The binder covered a surface of an EfeO-type cupredoxin-like domain-containing protein from Actinomycetes, made up of the edge of a β-sheet, a hydrophobic patch beside it and several polar loops. The binder itself was an 81-residue minibinder.

Target sequence: MTVANGKVNPAPKRYDVPLGSTVRLTVNSDVVDEVHLHGYDVEETVRPGNPAVITFKADQPGLFEVETHESKRTLFQLQVS

Starting binder: SEDYEIGLSQINAFINKLKRDIKEGKDVKEAKKALKEAKKLKKEFLKLGLSYKEASKRVAEILKKNPLLGKFIFVHIEVEN

The predicted pose of the binder on its target:
């Protein structure tokens, strides 16, 4: 499953992932930033030309925010169920 | 390949964002200039098999040259059960 997210709509989207699945997030940005996946305590730096890659097993059910720190933005939410 | 699919998706998302900006009358001169460069990048990507990291770098360079266009964040999500 592939999802692309461009910065046009400020409202965060919610994406469903199956409990127990392996998830890989690839985040590209035209400015230096840090990406944080709440609940799994993962942070990665993104630089122009150097995407942030977060890989984790979705073994904790719930609703988790993915956000960027320098831009102070919620990009989207993951619903693990 | 996964690298190819991520890179192409990012370039297409960028092109679609620029086309939307033009249609909405938002920063049309810069959006048209950037769109020309983005289409050239897509052509090079398809011909030469550029990496998604190089595609990300090239998109960032286009935005740096056209600062009125704002920031572009692209997220690719992969889920494996």
């Amino acid at each position: 499953m592939t999802v692309a997210n461009g910065k046009v709509n400020p409202a965060p989207k919610r994406y469903d992932v199956p409990l127990g699945s392996t998830v890989r997030l690839t985040v590209n940005s035209d400015v230096v930033d840090e990406v944080h996946l709440h609940g799994y305590d993962v942070e990665e730096t993104v630089r122009p030309g150097n995407p942030a890659v977060i890989t984790f097993k979705a073994d904790q059910p719930g609703l988790f925010e993915v956000e960027t720190h320098e831009s102070k933005r919620t990009l989207f939410q993951l619903q693990v169920s | 390949s996964e690298d190819y699919e991520i890179g192409l998706s990012q370039i297409n998302a960028f092109i679609n964002k620029l086309k939307r900006d033009i249609k909405e009358g938002k920063d049309v001169k810069e959006a048209k200039k950037a769109l020309k460069e983005a289409k050239k990048l897509k052509k090079e990507f398809l011909k030469l098999g550029l990496s998604y990291k190089e595609a990300s770098k090239r998109v960032a360079e286009i935005l740096k040259k056209n600062p009125l266009l704002g920031k572009f964040i692209f997220v690719h999500i992969e889920v494996e059960n």

In the starting complex, the binder's C-terminal strand paired with the target's backbone at Thr22, Arg24, Thr26 and Asn28, while its third helix lay across target Asn28, Asp30, Pro48, Gly49 and Pro51. All structures and outcomes here are model predictions, plausible but never checked by experiment. Each variant carried one or more swaps in the binder and was compared with the reference, the best design up to that point.

## Variant 1: I73Q/V79Q

Applied to the starting binder, I73Q/V79Q was predicted to be beneficial for binding. On the binder's strand, Ile73 had rested against target Leu75, whereas Gln73 hydrogen-bonded to target Ser29, Asp33, Thr68 and Ser71. An amide, being both donor and acceptor, plausibly suited this polar pocket. Binder Gln79 only grazed target Val17, against which Val79 had packed. The variant became the reference.

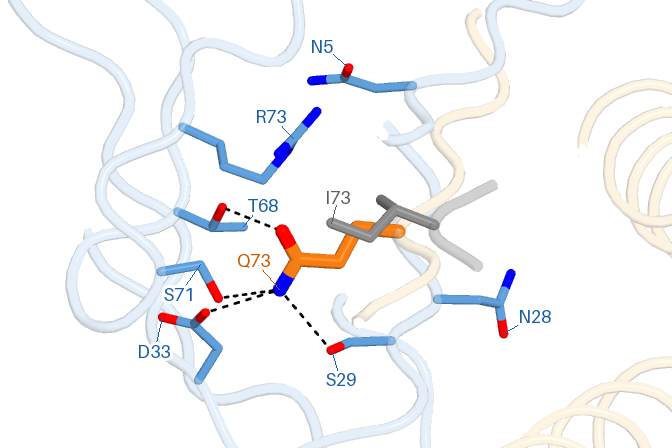
I73Q near target Ser29, Asp33, Thr68 and Ser71, with the old side chain in gray, the new one in orange and target residues in blue. The close-ups each come from a single predicted structure, whose polar contacts are dashed; the text goes by what most predictions agree on, which may be fewer bonds.

## Variant 2: Q73I

With Q73I, the binder was expected to grip the target worse. The restored isoleucine could not make the glutamine's side-chain hydrogen bonds and only brushed target Ser29, Thr68 and their neighbors. This reversal isolated position 73 and showed that the glutamine contributed in its own right, so it was kept.

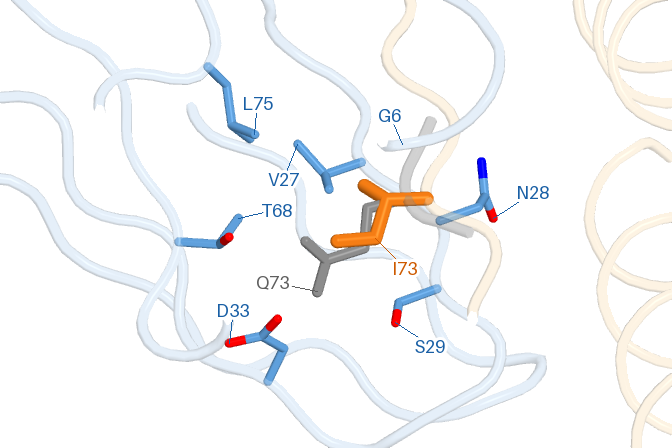
Q73I near target Ser29, Asp33, Thr68 and Leu75.

## Variant 3: H76W/I77G

For the H76W/I77G variant, predicted binding deteriorated, and the binder could no longer be placed reliably. In its strand, His76 had paired with the backbone of target Thr26, and Ile77 had nestled against target Tyr15, Leu25 and Phe76. Glycine offers no such hydrophobic bulk and tends to destabilize strands, although the large tryptophan may also have interfered.

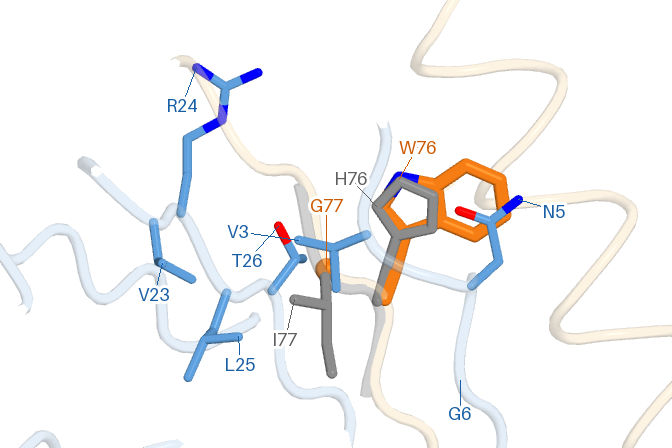
H76W/I77G beside target Arg24, Leu25 and Thr26.

## Variant 4: V59I/K71P/N81Q

Binding-wise, the V59I/K71P/N81Q variant was greatly improved in the model. In the loop before the binder's strand, Lys71 had touched target Val31 and Ser71, while Pro71 met target Val31 and Arg73. Proline may have stiffened the loop and removed a positive charge near that arginine. Neither Ile59 in the binder's third helix nor its terminal Gln81 held a lasting contact, but no swap was isolated. All three entered the reference.

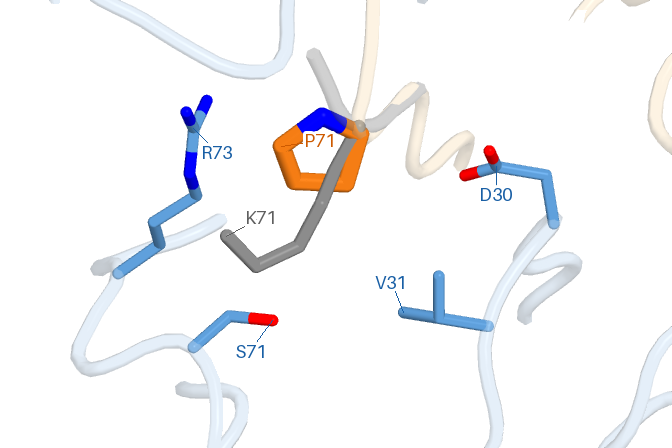
K71P near target Val31, Ser71 and Arg73.

## Variant 5: K53N/A60K/I77V

When K53N/A60K/I77V was made, the binder was predicted to bind far worse. In its third helix, Asn53 lost the lysine's contact with target Pro51, and Lys60 kept the alanine's contact with target Pro48 but not Asp30. Binder Val77 still reached target Tyr15, Leu25 and Phe76. A poorer fit of the helix or the smaller strand residue could have been responsible.

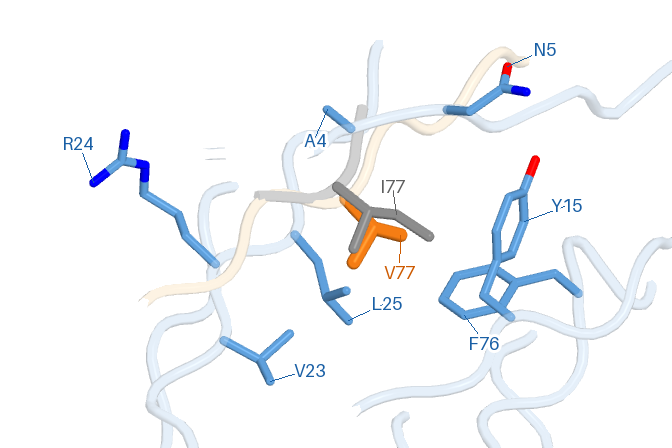
I77V near target Tyr15, Leu25 and Phe76.

## Variant 6: S9E

Applied to the reference, S9E was predicted to be detrimental to binding. Ser9, in the binder's first helix, had lacked a regular partner, whereas Glu9 touched and hydrogen-bonded to target Thr2. Binder Ile6 meanwhile left target Thr26. The contacts did not clearly explain the decline, though an exposed hydrogen bond often gains little in competition with water.

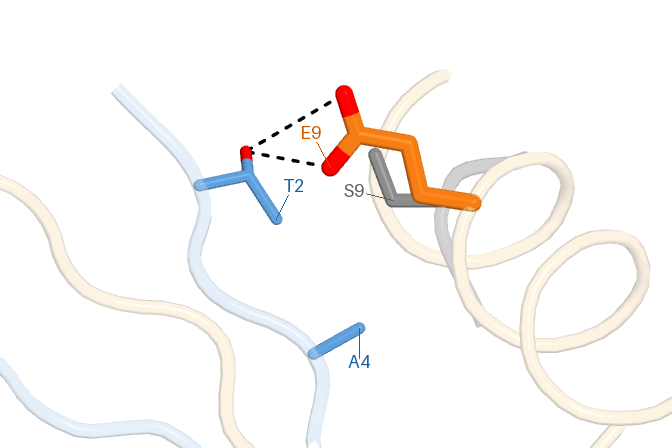
S9E near target Thr2 and Ala4.

## Variant 7: K57E/F72V/Q79E

With K57E/F72V/Q79E, the modelled binder gripped the target about the same. In the binder's loop, Val72 lost the phenylalanine's contact with target Gly6 but preserved its backbone hydrogen bonds to target Asp30, suggesting that the ring was dispensable in this combination. Like the residues they replaced, binder Glu57 skimmed target Gly49 and binder Glu79 leaned on target Val17. The reference was unchanged.

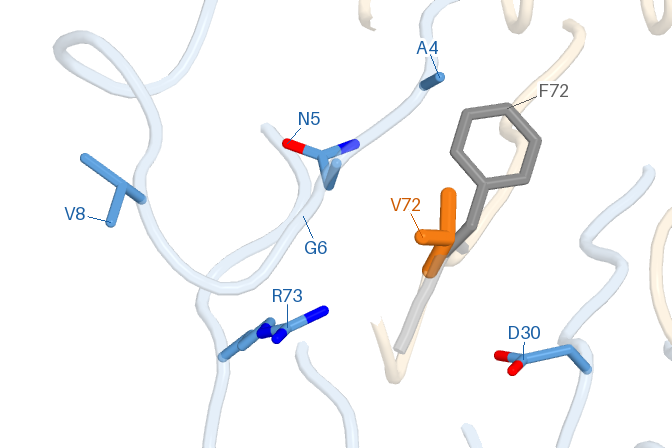
F72V near target Gly6 and Asp30.

## Variant 8: R20L/Y52F/Q81S

For the R20L/Y52F/Q81S variant, computed binding deteriorated. Binder Phe52, in the third helix, kept the tyrosine's contacts with target Thr26 and Pro51, and Ser81 added hydrogen bonds to target Thr22. Binder Leu20 gave up the arginine's marginal contact with target Lys7. The binder's helices also lost packing against target Thr26, Asn28 and Pro51, which may have outweighed the new bonds.

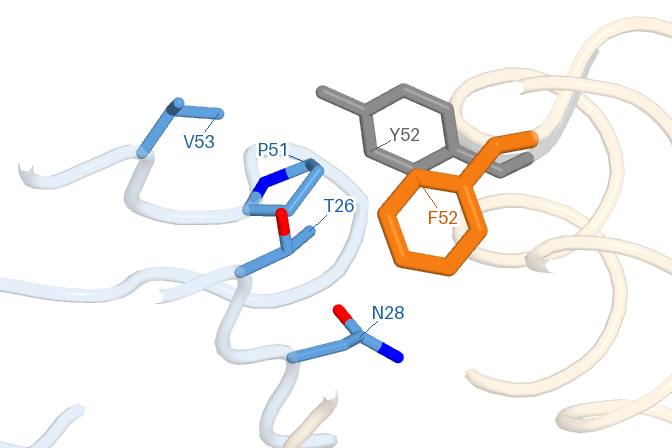
Y52F near target Thr26 and Pro51.

## Variant 9: E2K/F72H/F74Y

Binding-wise, the E2K/F72H/F74Y variant was predicted to be severely impaired, and no dependable complex emerged. Binder Phe72 and Phe74 had made backbone hydrogen bonds to target Asp30 and Asn28, and had touched target Gly6 and Ala4. Binder Glu2, in the first helix, had lain near target Arg24, which a lysine might repel. The more polar rings could equally have been at fault.

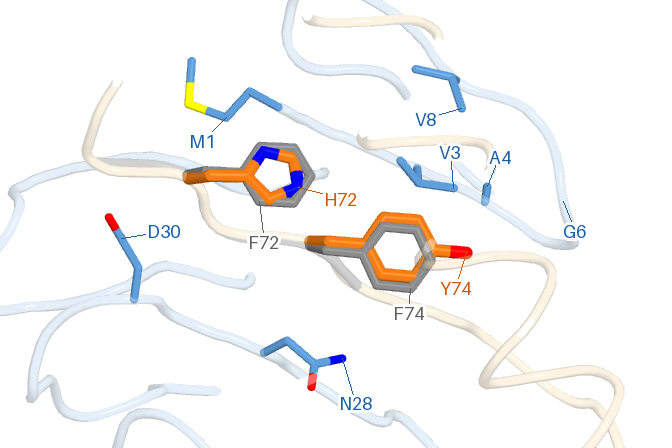
F72H/F74Y near target Ala4, Gly6, Asn28 and Asp30.

## Variant 10: E5L/G70K

When E5L/G70K was made, the binder was expected to bind much worse. Binder position 5, in the first helix, stayed clear of the target, and Lys70 lost the glycine's faint contact with target Asp30. Helix packing against target Thr26, Asn28 and Pro51 was also reduced. One possibility was that the binder's loop needed a backbone conformation readily available only to glycine.

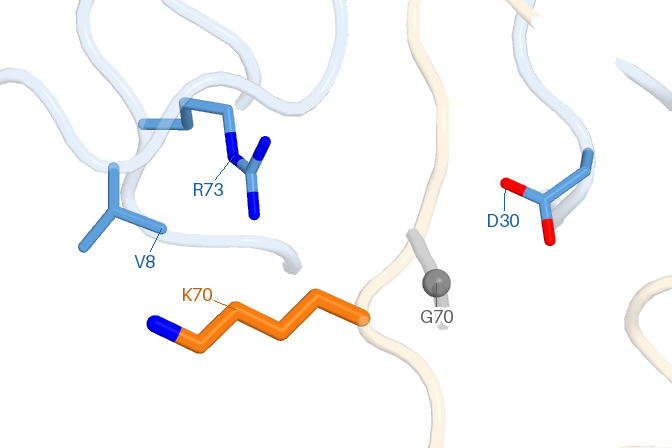
G70K near target Asp30 and Arg73.

## Variant 11: E78L

Applied to the reference, E78L was predicted to be beneficial for binding. On the binder's strand, Leu78 gave up the glutamate's salt bridge with target Arg24 but retained the backbone pairing and side-chain packing with it. Leucine may have better covered the arginine's aliphatic stem, while binder Glu2 and Glu80 paired with its charge. The swap was carried forward.

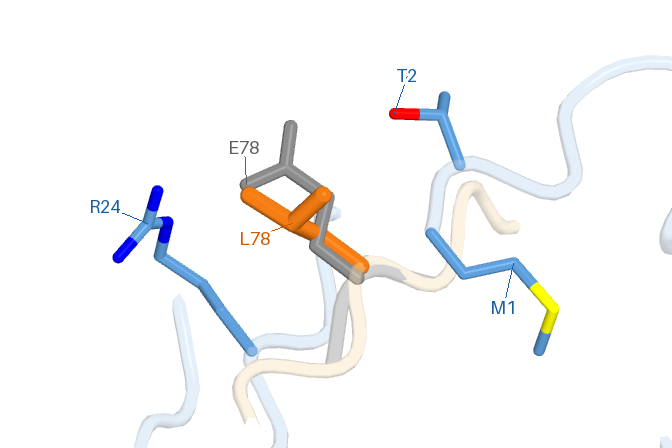
E78L beside target Arg24.

## Variant 12: Q73N

With Q73N, the binder was predicted to grip the target far worse. Binder Asn73 kept the hydrogen bond to target Ser29 but lost those to Asp33, Thr68 and Ser71, instead touching target Leu75 and pairing with the backbone of target Asn5. One methylene shorter than glutamine, it apparently could not span the pocket.

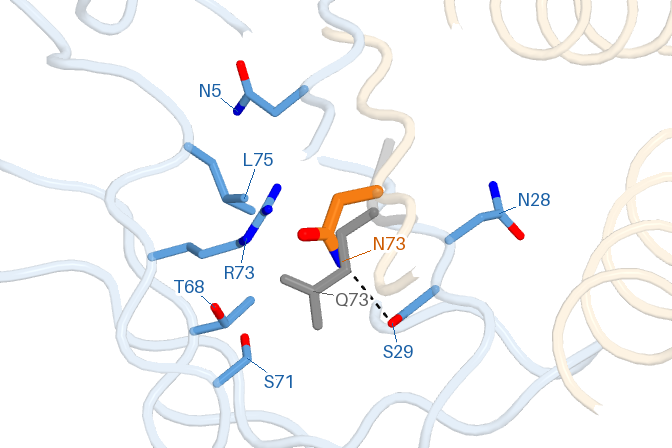
Q73N near target Asn5, Ser29, Thr68, Ser71 and Leu75.

## Variant 13: E5P/F72Y

For the E5P/F72Y variant, modelled binding deteriorated sharply. Binder Tyr72 kept the phenylalanine's backbone hydrogen bonds to target Asp30, and position 5 remained away from the target, so the contacts offered no explanation. Proline may have disturbed the binder's first helix, but an effect of the added hydroxyl could not be excluded.

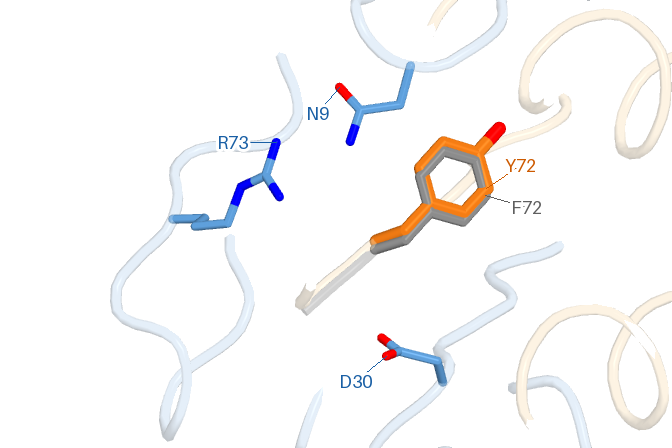
F72Y near target Asn9, Asp30 and Arg73.

## Variant 14: E2K/Q10N/A13R

Binding-wise, the E2K/Q10N/A13R variant was heavily impaired in the prediction, which yielded no trustworthy arrangement. All three swaps lay in the binder's first helix, where Glu2 had formed a salt bridge with target Arg24, Gln10 had rested on target Asn28, and Ala13 had no regular partner. Both variants containing E2K lost a defined binding mode, consistent with charge repulsion, though neither isolated it.

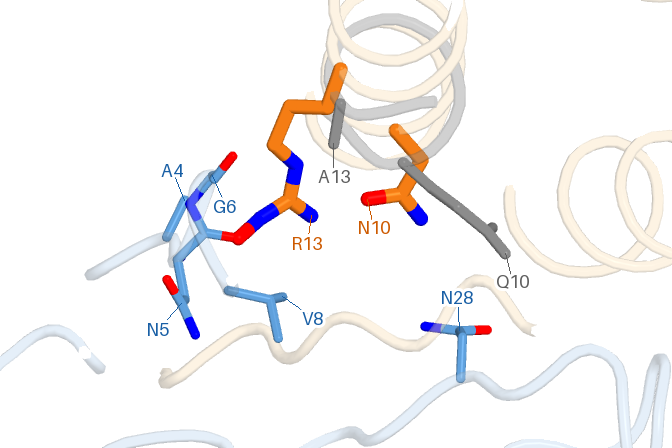
Q10N/A13R near target Ala4, Gly6 and Asn28.

## Variant 15: Q73L

When Q73L was made, the binder was computed to bind far worse. Binder Leu73 sat against target Ser29, Thr68 and Leu75 but made none of the glutamine's hydrogen bonds, and binder Pro71 lost its packing with target Arg73. Taken with the isoleucine and asparagine results, this suggested that the pocket needed both polarity and reach.

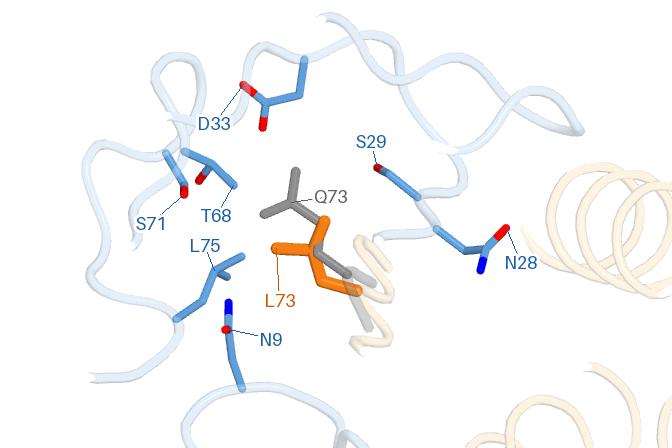
Q73L near target Ser29, Asp33, Thr68, Ser71 and Leu75.

## Variant 16: R20M/F72E

Applied to the reference, R20M/F72E was predicted to be highly detrimental to binding, leaving the binder's position uncertain. Binder Arg20 had only glanced off target Asn9, whereas binder Phe72 had been hydrogen-bonded through its backbone to target Asp30. A glutamate so close to that aspartate may have been repelled, although the swaps were not separated.

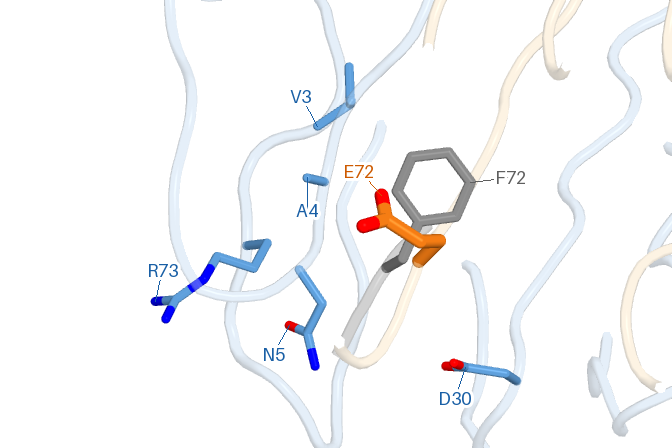
F72E near target Asp30 and Arg73.

## Variant 17: E5Y/A60M/V75E

With E5Y/A60M/V75E, the binder was expected to grip the target much worse. On its strand, Val75 had fitted against target Val27, Leu75 and Phe76. Binder Glu75 hydrogen-bonded to target Tyr15 but left Val27 and Leu75, and a charge in this hydrophobic patch was probably costly. Binder Met60 added target Ser29 to the alanine's contacts, while Tyr5 found no lasting partner.

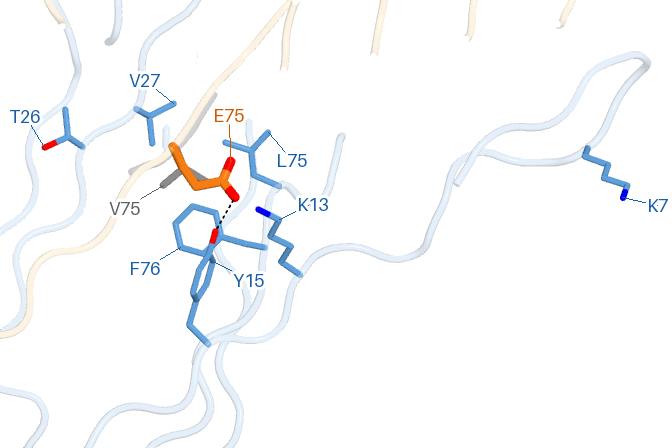
V75E near target Tyr15, Val27, Leu75 and Phe76.

## Variant 18: L63Y/P71Y

For the L63Y/P71Y variant, predicted binding deteriorated greatly. Binder Tyr63, like the leucine, lay against target Asp30. Binder Tyr71 touched target Asp30, Val31 and Arg73 but lacked the proline's backbone hydrogen bond to that arginine. Binder Ser56 also lost its hold on target Asn28, so the bulky rings may have shifted the third helix and the loop after it.

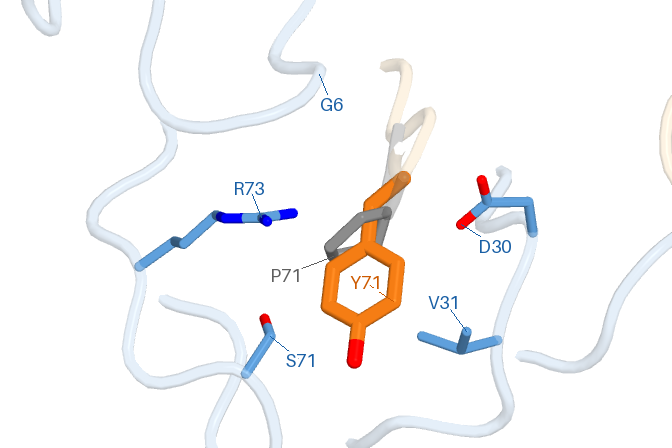
P71Y near target Asp30, Val31 and Arg73.

## Variant 19: R20E/F74L

Binding-wise, the R20E/F74L variant was strongly impaired in the model. Binder Leu74 preserved the phenylalanine's backbone pairing with target Asn28 and added contacts with target Thr2 and Ala4. Binder Glu20 met target Val8, where the arginine had skirted target Asn9. These gains did not explain the decline, which might have arisen within the binder's own fold.

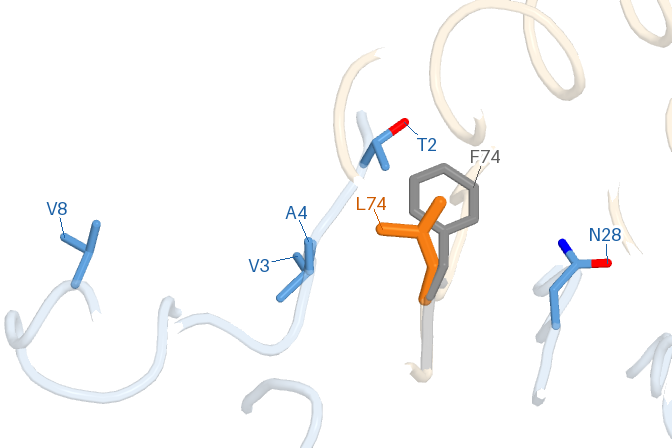
F74L near target Thr2, Ala4 and Asn28.

## The final design

The best design was variant 11, which differed from the start by V59I/K71P/I73Q/L78 substitution E78L together with V79Q/N81Q. It was predicted to bind far better than the starting binder, and its interface was modelled with confidence.

Final binder: SEDYEIGLSQINAFINKLKRDIKEGKDVKEAKKALKEAKKLKKEFLKLGLSYKEASKRIAEILKKNPLLGPFQFVHILQEQ

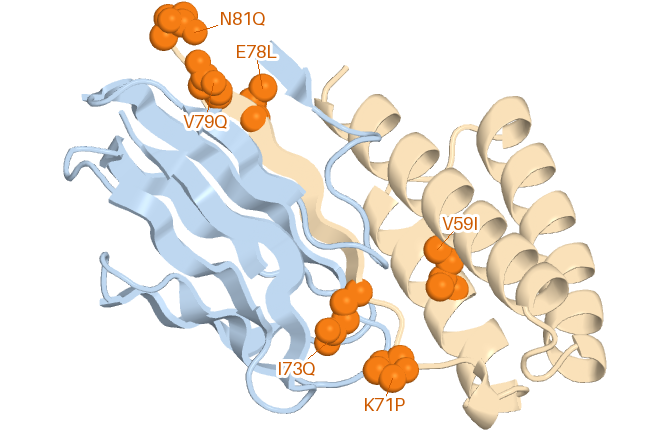
The whole final complex, with the target in pale blue, the binder in pale orange and the side chains that differ from the start as orange spheres.

## What the predictions favored

The predictions favored a binder whose residues 72 to 80 ran along the target's sheet edge, with backbone hydrogen bonds from Asp30 to Thr22. The clearest side-chain preference was glutamine at binder position 73, long and polar enough to link target Ser29, Asp33, Thr68 and Ser71. Isoleucine, leucine and asparagine all fared worse there. Leucine was preferred to glutamate at position 78, against target Arg24, with binder Glu2 and Glu80 supplying the salt bridges.

Other preferences rested on combined swaps and were less certain. The best design placed hydrophobic Val75 and Ile77 on the patch formed by target Tyr15, Leu25, Val27, Leu75 and Phe76. Its loop carried Gly70, Pro71 and Phe72, with valine apparently tolerated at 72, and its strand kept Phe74. In its third helix, small Ser56 and Ala60, along with Tyr52, Lys53 and Leu63, covered the target around Asn28, Asp30 and Pro51.

The predictions argued against charge at binder position 75, loss of bulk at 77, an acid at 72 and a lysine at 2. Extra contacts at the margins of the interface were no dependable sign of better predicted binding.